# Mutating a minibinder against a Curtobacterium GNAT family N-acetyltransferase

The target was a GNAT family N-acetyltransferase from Curtobacterium, possibly a single domain of it.

Target sequence: MDTPAASGTTKRRVGLRLVRPLLTWGARPTVTIDGVGHPAQWGTGTWAVADDGDTVVGVFLFNRLWRSGAAAARVGDADELEYRVGSLPFLPGRLVVPHR

Starting minibinder sequence: MSAREELLALAAAIRAFMESNAGNFRRNLRRWLRTYRRFRRRFRRIVRRNRLEETEDEEVRGIVETLEELLDMMIALIEALEEAAEQ

A model of the two together, with the target as the first chain:
């Protein structure tokens, strides 16, 4: 989706690594950018965020019956974020800045 | 109760069982297997009684497919742990 380019908020790219658990129970990830959901695939992608550190990036999983594995973090100055979740469907996810 | 409601109730029962029993999975593998078989029979009964193989309702068909995936993964996990225990 093309946002108006003008607004005075610049954009930058942040890497997001979605680490696939051993079992997914039929669920697929959705990435949220300030609450707006975008279907995603496991693995690494890049996402446009406002270059002011205030964007909240989130992930949840959805299998048509329930959402699971939710996690969210303010992007801040991070260049990369990593999402992990266990295989059990009731466990929350984790969204962290990966170790260097 | 409609077919949709029966399927959603089964999904809720599966989730509740997993939430209540996740910590004892390795120690209670027989219980997990018996419960899986009970869920599988219940699922098959709902599908057969309501002729859901023939359904044109896309929402119901999606729920059926998702339940099939959940049950398949449940038994795959059980079988993997049985194999590891017998090594």
């Amino acid at each position: 989706m093309d946002t108006p380019a003008a607004s005075g908020t610049t954009k930058r790219r942040v890497g997001l690594r979605l680490v696939r658990p051993l079992l997914t129970w039929g669920a697929r990830p959705t990435v949220t950018i300030d609450g707006v959901g975008h279907p995603a695939q496991w693995g690494t992608g890049t996402w446009a965020v406002a270059d002011d550190g205030d964007t909240v990036v989130g992930v949840f999983l959805f299998n048509r019956l329930w959402r699971s594995g939710a996690a969210a973090a303010r992007v801040g100055d991070a260049d990369e974020l990593e999402y992990r979740v266990g295989s059990l469907p009731f466990l929350p996810g984790r969204l962290v800045v990966p170790h260097r | 109760m409609s077919a949709r409601e029966e399927l959603l109730a089964l999904a809720a029962a599966i989730r509740a069982f997993m939430e209540s029993n996740a910590g004892n999975f390795r120690r209670n593998l027989r219980r997990w297997l018996r419960t899986y078989r009970r869920f599988r029979r219940r699922f098959r009964r709902i599908v057969r009684r309501n002729r859901l193989e023939e359904t044109e309702d896309e929402e119901v068909r999606g729920i059926v497919e998702t339940l099939e995936e959940l049950l398949d993964m449940m038994i795959a996990l059980i079988e993997a742990l049985e194999e590891a225990a017998e090594q």

All structures here were modeled, so every effect on binding is a prediction rather than a measurement.

## Trial 1: R15→M

R15→M, in binder helix 1, ranked worse than the starting design, which remained the current lead. Methionine kept a long side chain but removed the positive charge. Neither design could be placed reliably on the target, so no contact explained the loss.

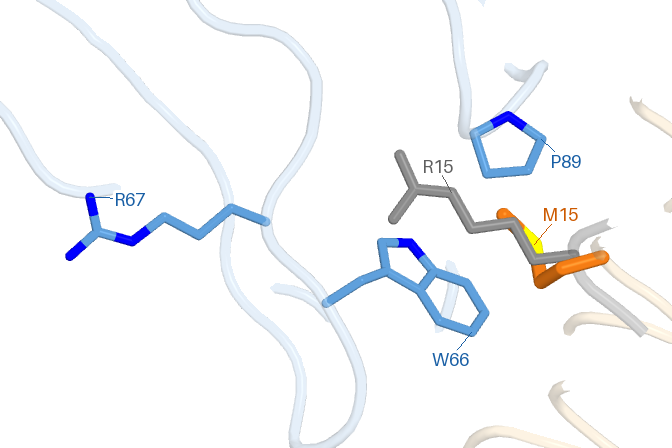
R15→M, with the old side chain in gray, the new one in orange, and target W66, R67 and P89 in blue. Only one of the repeated predictions is pictured each time, with dashes for its possible hydrogen bonds; the text follows the consensus of the predictions, so the two can differ.

## Trial 2: L77→M

L77→M, in helix 3, left the ranking essentially unchanged and was not kept. The binder had no well-defined position on the target with either hydrophobic side chain.

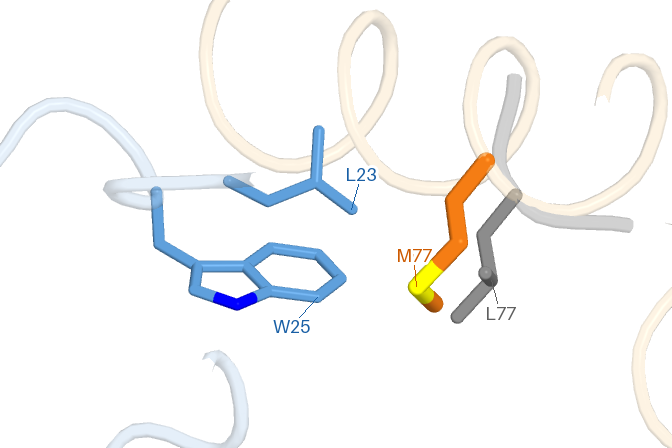
L77→M with target L23 and W25.

## Trial 3: T66→S and L70→W

The helix 3 pair T66→S and L70→W ranked about level with the current lead and was set aside. Removing a methyl group at one position and adding a bulky ring a turn away left the binding mode unresolved.

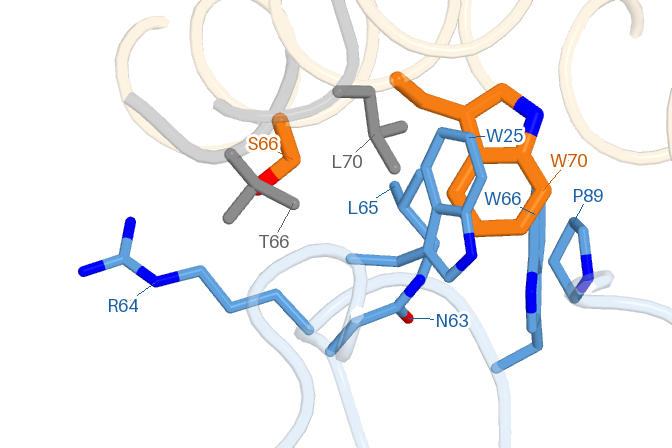
L70→W and T66→S with target W25, N63, L65 and W66.

## Trial 4: A11→I and E65→R

A11→I in helix 1 and E65→R in helix 3 were together predicted to weaken binding and were dropped. One added hydrophobic bulk and the other reversed a charge, but neither could be singled out, and the complex stayed uncertain.

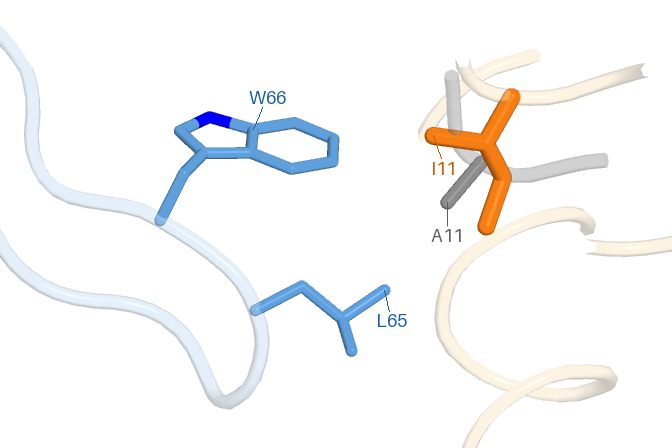
A11→I with target L65 and W66.

## Trial 5: A22→I and M73→K

Combining A22→I, in a binder loop, with M73→K, in helix 3, was inferior by the score. The loop gained a branched side chain and the helix a positive charge, with no dependable contacts to interpret. The current lead stood.

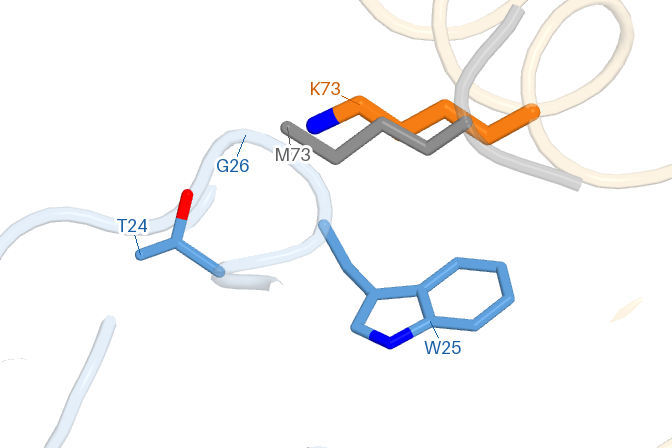
M73→K with target T24, W25 and G26.

## Trial 6: R15→I

R15→I brought a predicted loss and was discarded. Two hydrophobic replacements had now fallen behind arginine, suggesting that its charge or hydrogen bonding was useful, although the binder's placement remained too uncertain to show how.

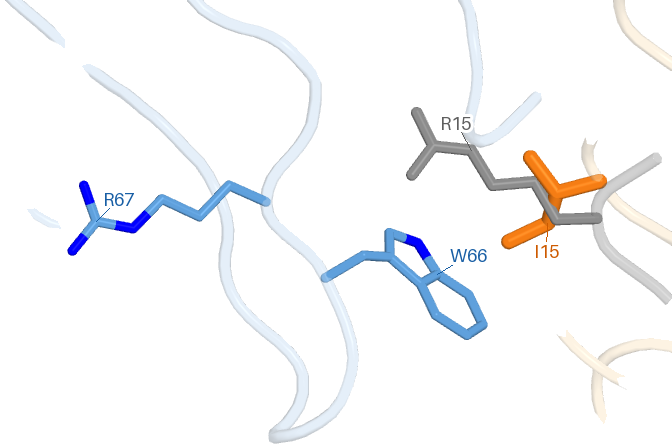
R15→I with target W66 and R67.

## Trial 7: G23→R and L70→V

G23→R in the loop and L70→V in helix 3 ranked far better, and this variant became the current lead. The binder now adopted a well-defined position, with its V70 resting against target W25 and W66. Binder R23 made no consistent contact with the target.

A compact valine may have let the helix settle against the two broad tryptophan rings. However, replacing a flexible glycine could also have changed the loop's shape, so the gain belonged to the pair.

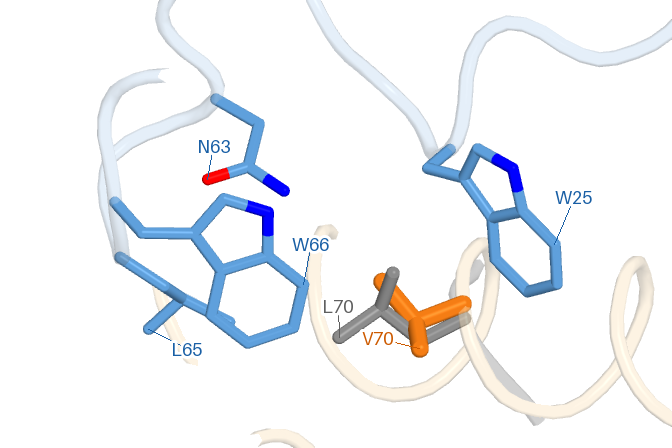
L70→V with target W25, N63, L65 and W66.

## Trial 8: R15→D and G62→E

R15→D in helix 1 with G62→E in helix 3 produced a large predicted loss and was rejected. In the current lead, binder R15 lay against target W66 and F90, while binder G62 grazed target R64. The variant no longer had a reliable placement.

Aspartate lacks the reach and positive charge that suit arginine to aromatic rings, and glutamate may have crowded the space beside glycine. Either could have been responsible.

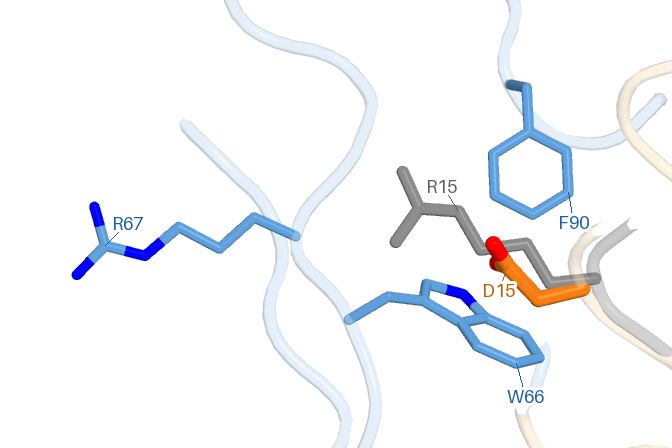
R15→D, with the variant overlaid on the earlier design's pose beside target W66, R67 and F90.

## Trial 9: T66→E

T66→E ranked worse and was not carried forward. Binder T66 had nestled against target N63 and L65 and formed a hydrogen bond to the N63 backbone. Glutamate kept both neighbors but lost that bond. Contacts also disappeared between binder M18 and target W66, and between binder M73 and target L23. A short hydroxyl side chain probably fitted this target loop better than a long, charged one.

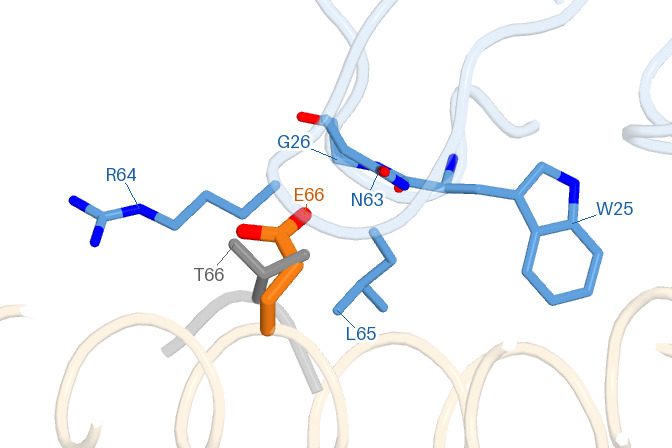
T66→E with target N63, R64 and L65.

## Trial 10: A22→S

The loop mutation A22→S made no appreciable difference to the score, so alanine stayed. Binder A22 had only brushed target P89, whereas serine sat against target F90. Binder F25 and W32 also gained contact with F90, and binder M74 with P89. Meanwhile, binder R15 and M18 lost F90, and M18 lost target W25. The gains and losses apparently balanced.

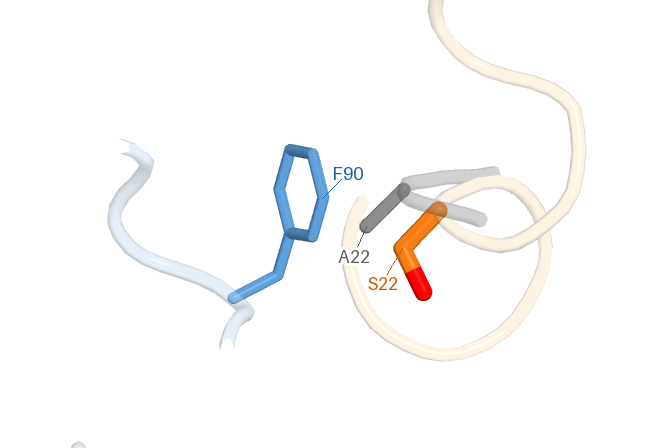
A22→S, with the old binder overlaid on the new pose beside target F90.

## Trial 11: S20→E and V70→L

S20→E in helix 1 and V70→L in helix 3 were predicted to weaken binding greatly, and neither was kept. Binder position 20 had no lasting target contact in either form. Leucine still reached target W25 and W66, but binder M18 parted from W66 and binder L67 from target L65. Its extra carbon may have held the surrounding surfaces apart, though an effect of the new charge could not be excluded.

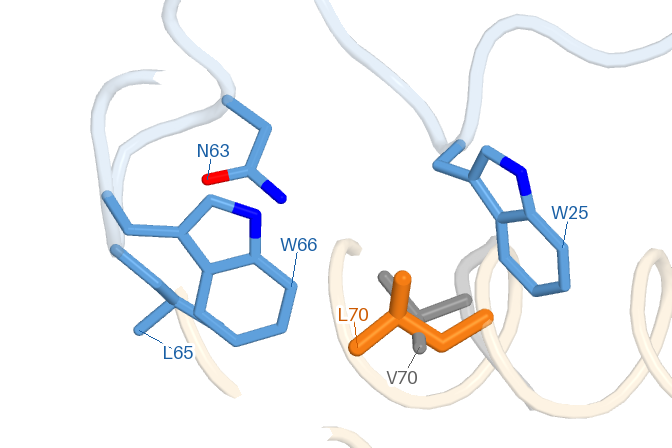
V70→L with target W25, N63, L65 and W66.

## Trial 12: A11→M and E19→Y

The helix 1 pair A11→M and E19→Y was far inferior by the score and was dropped. Binder A11 had touched target L65, and binder E19 had leaned on target F90. With both side chains enlarged, no clear binding mode remained. Crowding at either site was a plausible cause.

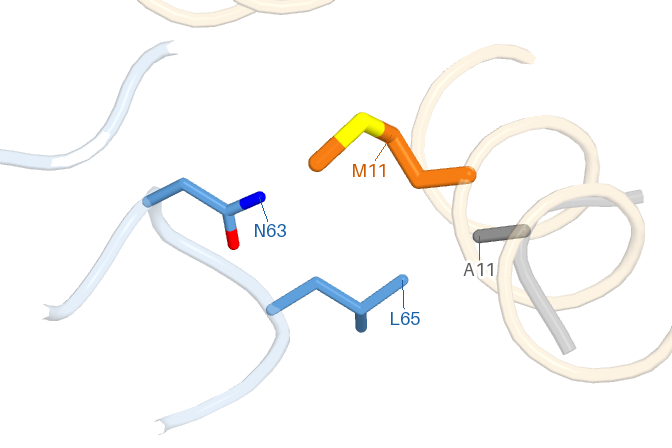
A11→M with target N63 and L65.

## Trial 13: A76→I

A76→I, in helix 3, was predicted to strengthen binding and joined the current lead. Neither residue held a steady contact with the target. Elsewhere, binder R15 traded its contact with target F90 for a hydrogen bond to the backbone of target R67. Binder A22 met F90, and binder M18 lost target W66. The benefit may have been indirect, as these contacts did not clearly explain it.

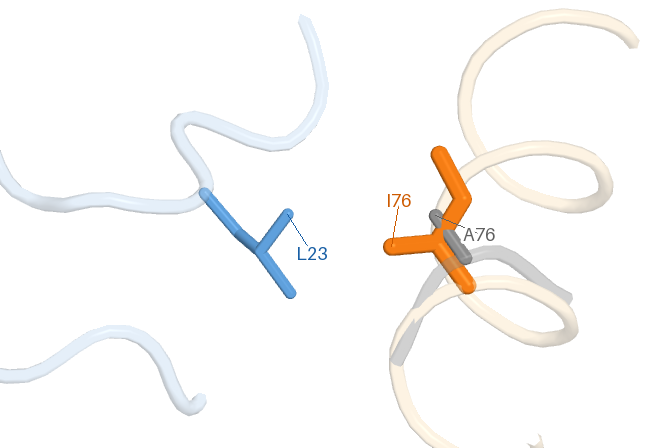
A76→I with target L23.

## Trial 14: F25→S

F25→S, in helix 2, was roughly neutral by the score and was not adopted. Binder F25 had only skimmed target L88, and serine made no persistent contact. The ring seemed to contribute little at the edge of the interface.

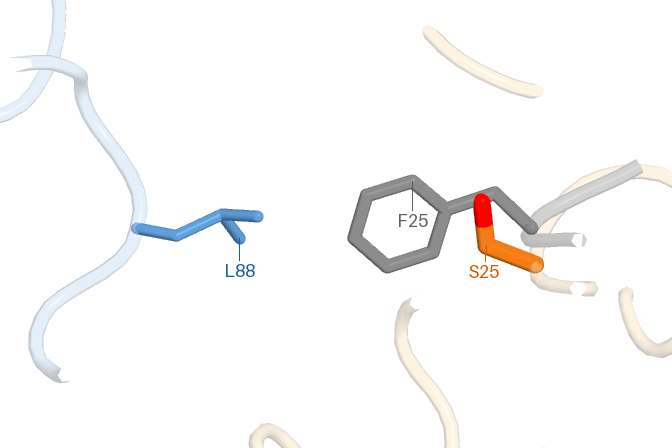
F25→S with target L88.

## Trial 15: M74→I

With M74→I in helix 3, the design ranked worse, so methionine stayed. Isoleucine pressed against target W25, which methionine had scarcely reached, so added contact did not explain the result. Its rigid, branched shape may have fitted less well than a flexible chain.

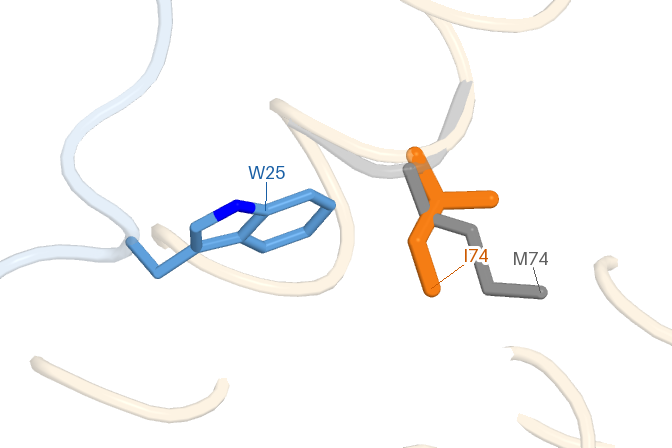
M74→I with target W25.

## Trial 16: M18→V and L67→I

M18→V in helix 1 and L67→I in helix 3 ranked far worse, leaving the current lead in place. Binder M18 had spanned target W25, P89 and F90, but the shorter valine missed F90. Binder L67 had rested on target L65, which isoleucine hardly met. A new contact between binder A22 and target L88 did not compensate. Both mutations preserved hydrophobicity, suggesting that reach and shape mattered at one or both sites.

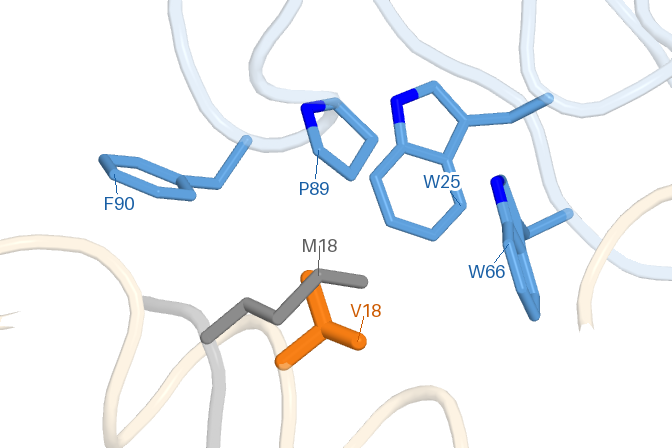
M18→V with target W25, W66, P89 and F90.

## Trial 17: E19→Q and M73→D

E19→Q in helix 1 and M73→D in helix 3 gave a large predicted gain, and both entered the current lead. Glutamine kept the contact with target F90 while removing a negative charge. Aspartate preserved methionine's contacts with target L23 and W25 and added hydrogen bonds to the backbone of target T24 and W25.

Binder R15 regained target F90, binder M18 regained target W66, and the backbone of binder G62 formed a hydrogen bond to target R64. The bond from R15 to target R67 and the contact between binder A22 and F90 were lost.

Loops often expose backbone NH groups that a carboxylate can pair with. Lysine cannot accept such bonds, consistent with the earlier loss involving M73→K. This made D73 a plausible contributor, but its effect was not separated from that of Q19.

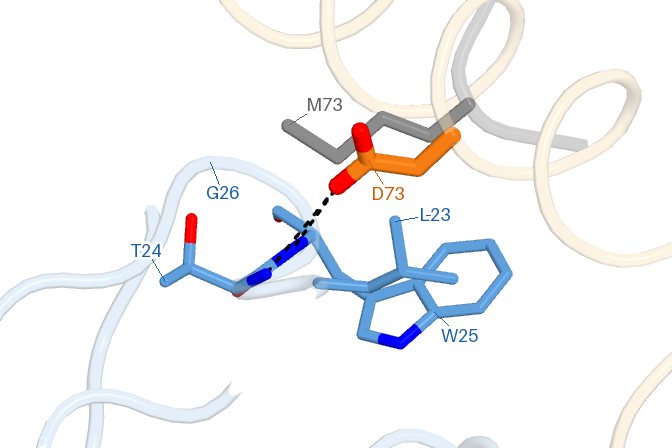
M73→D with target L23, T24, W25 and G26.

## Trial 18: A11→E and V70→M

A11→E with V70→M was predicted to weaken binding sharply and was rejected. Binder A11 had sat against target L65, and binder V70 against target W25 and W66, but the variant could not be positioned with confidence. A charge beside leucine, a longer chain against the tryptophans, or both may have disrupted the fit.

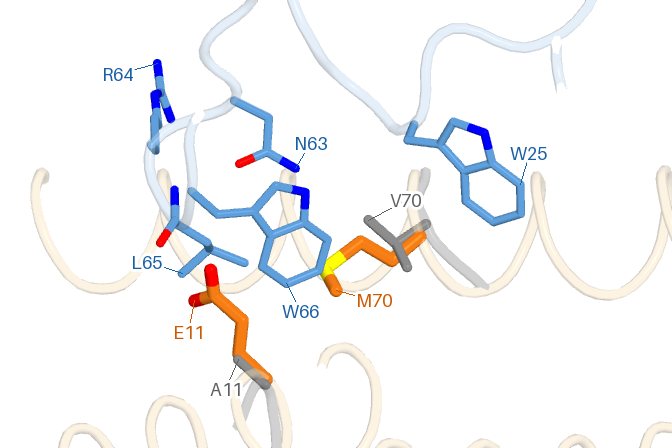
V70→M and A11→E, with the variant overlaid on the earlier design's pose beside target W25, L65 and W66.

## Trial 19: T66→S and V70→L

T66→S with V70→L was inferior by the score and was not kept. Serine retained the hydrogen bond to the target N63 backbone and the contact with target L65, but lost threonine's packing against N63. Leucine still met both target tryptophans, yet binder M18 again lost target W66, and binder G62 lost its bond to target R64. The recurring change at M18 suggested that leucine was too long, although the missing threonine methyl could also have mattered.

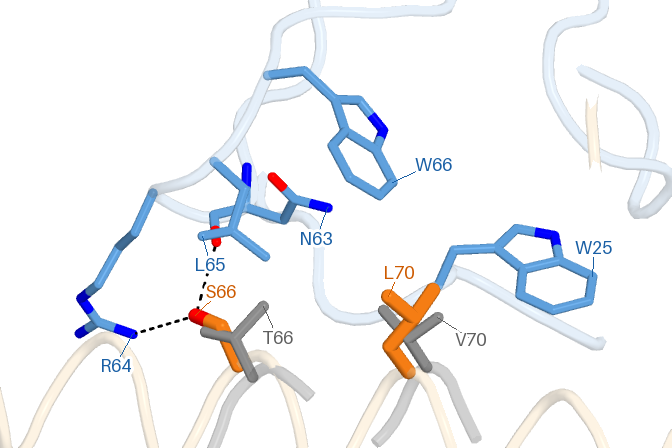
T66→S and V70→L with target W25, N63, R64, L65 and W66.

## The final design

The best design came from trial 17 and ranked far better than the start. It carried E19→Q, G23→R, L70→V, M73→D and A76→I.

Final sequence: MSAREELLALAAAIRAFMQSNARNFRRNLRRWLRTYRRFRRRFRRIVRRNRLEETEDEEVRGIVETLEEVLDDMIILIEALEEAAEQ

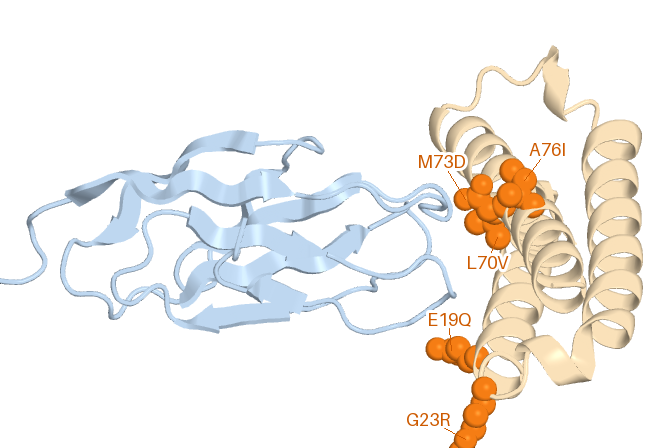
The final complex, with the target in pale blue, the binder in pale orange, and side chains that differ from the start as orange spheres.

## What the predictions favored

In the confidently modeled final interface, binder helices 1 and 3 lay against target loops rich in aromatic residues and leucines. The predictions favored hydrophobic side chains of the right size: a compact V70 against target W25 and W66, a long M18 across target W25, W66, P89 and F90, and a small A11 alongside L67 at target L65.

Around this center, binder R15 covered target W66 and F90, and binder Q19 also met F90. Along helix 3, E69 contacted target G26, M74 target W25, I76 target L23, and L77 target L23, W25 and L88.

The predictions also favored short polar side chains where target backbone was available, with binder T66 bonding to target N63 and binder D73 to target T24 and W25. Binder G62 offered its own backbone to target R64.

Single mutations argued against glutamate at binder position 66, isoleucine at 74 and, in the starting design, hydrophobic replacements for R15. With less certainty about each position, paired mutations argued against enlarging A11, G62 or V70, shortening M18, changing the branching of L67, or placing aspartate at 15, tyrosine at 19 or lysine at 73. Overall, the models favored a close hydrophobic fit bordered by hydrogen bonds to the target's loops.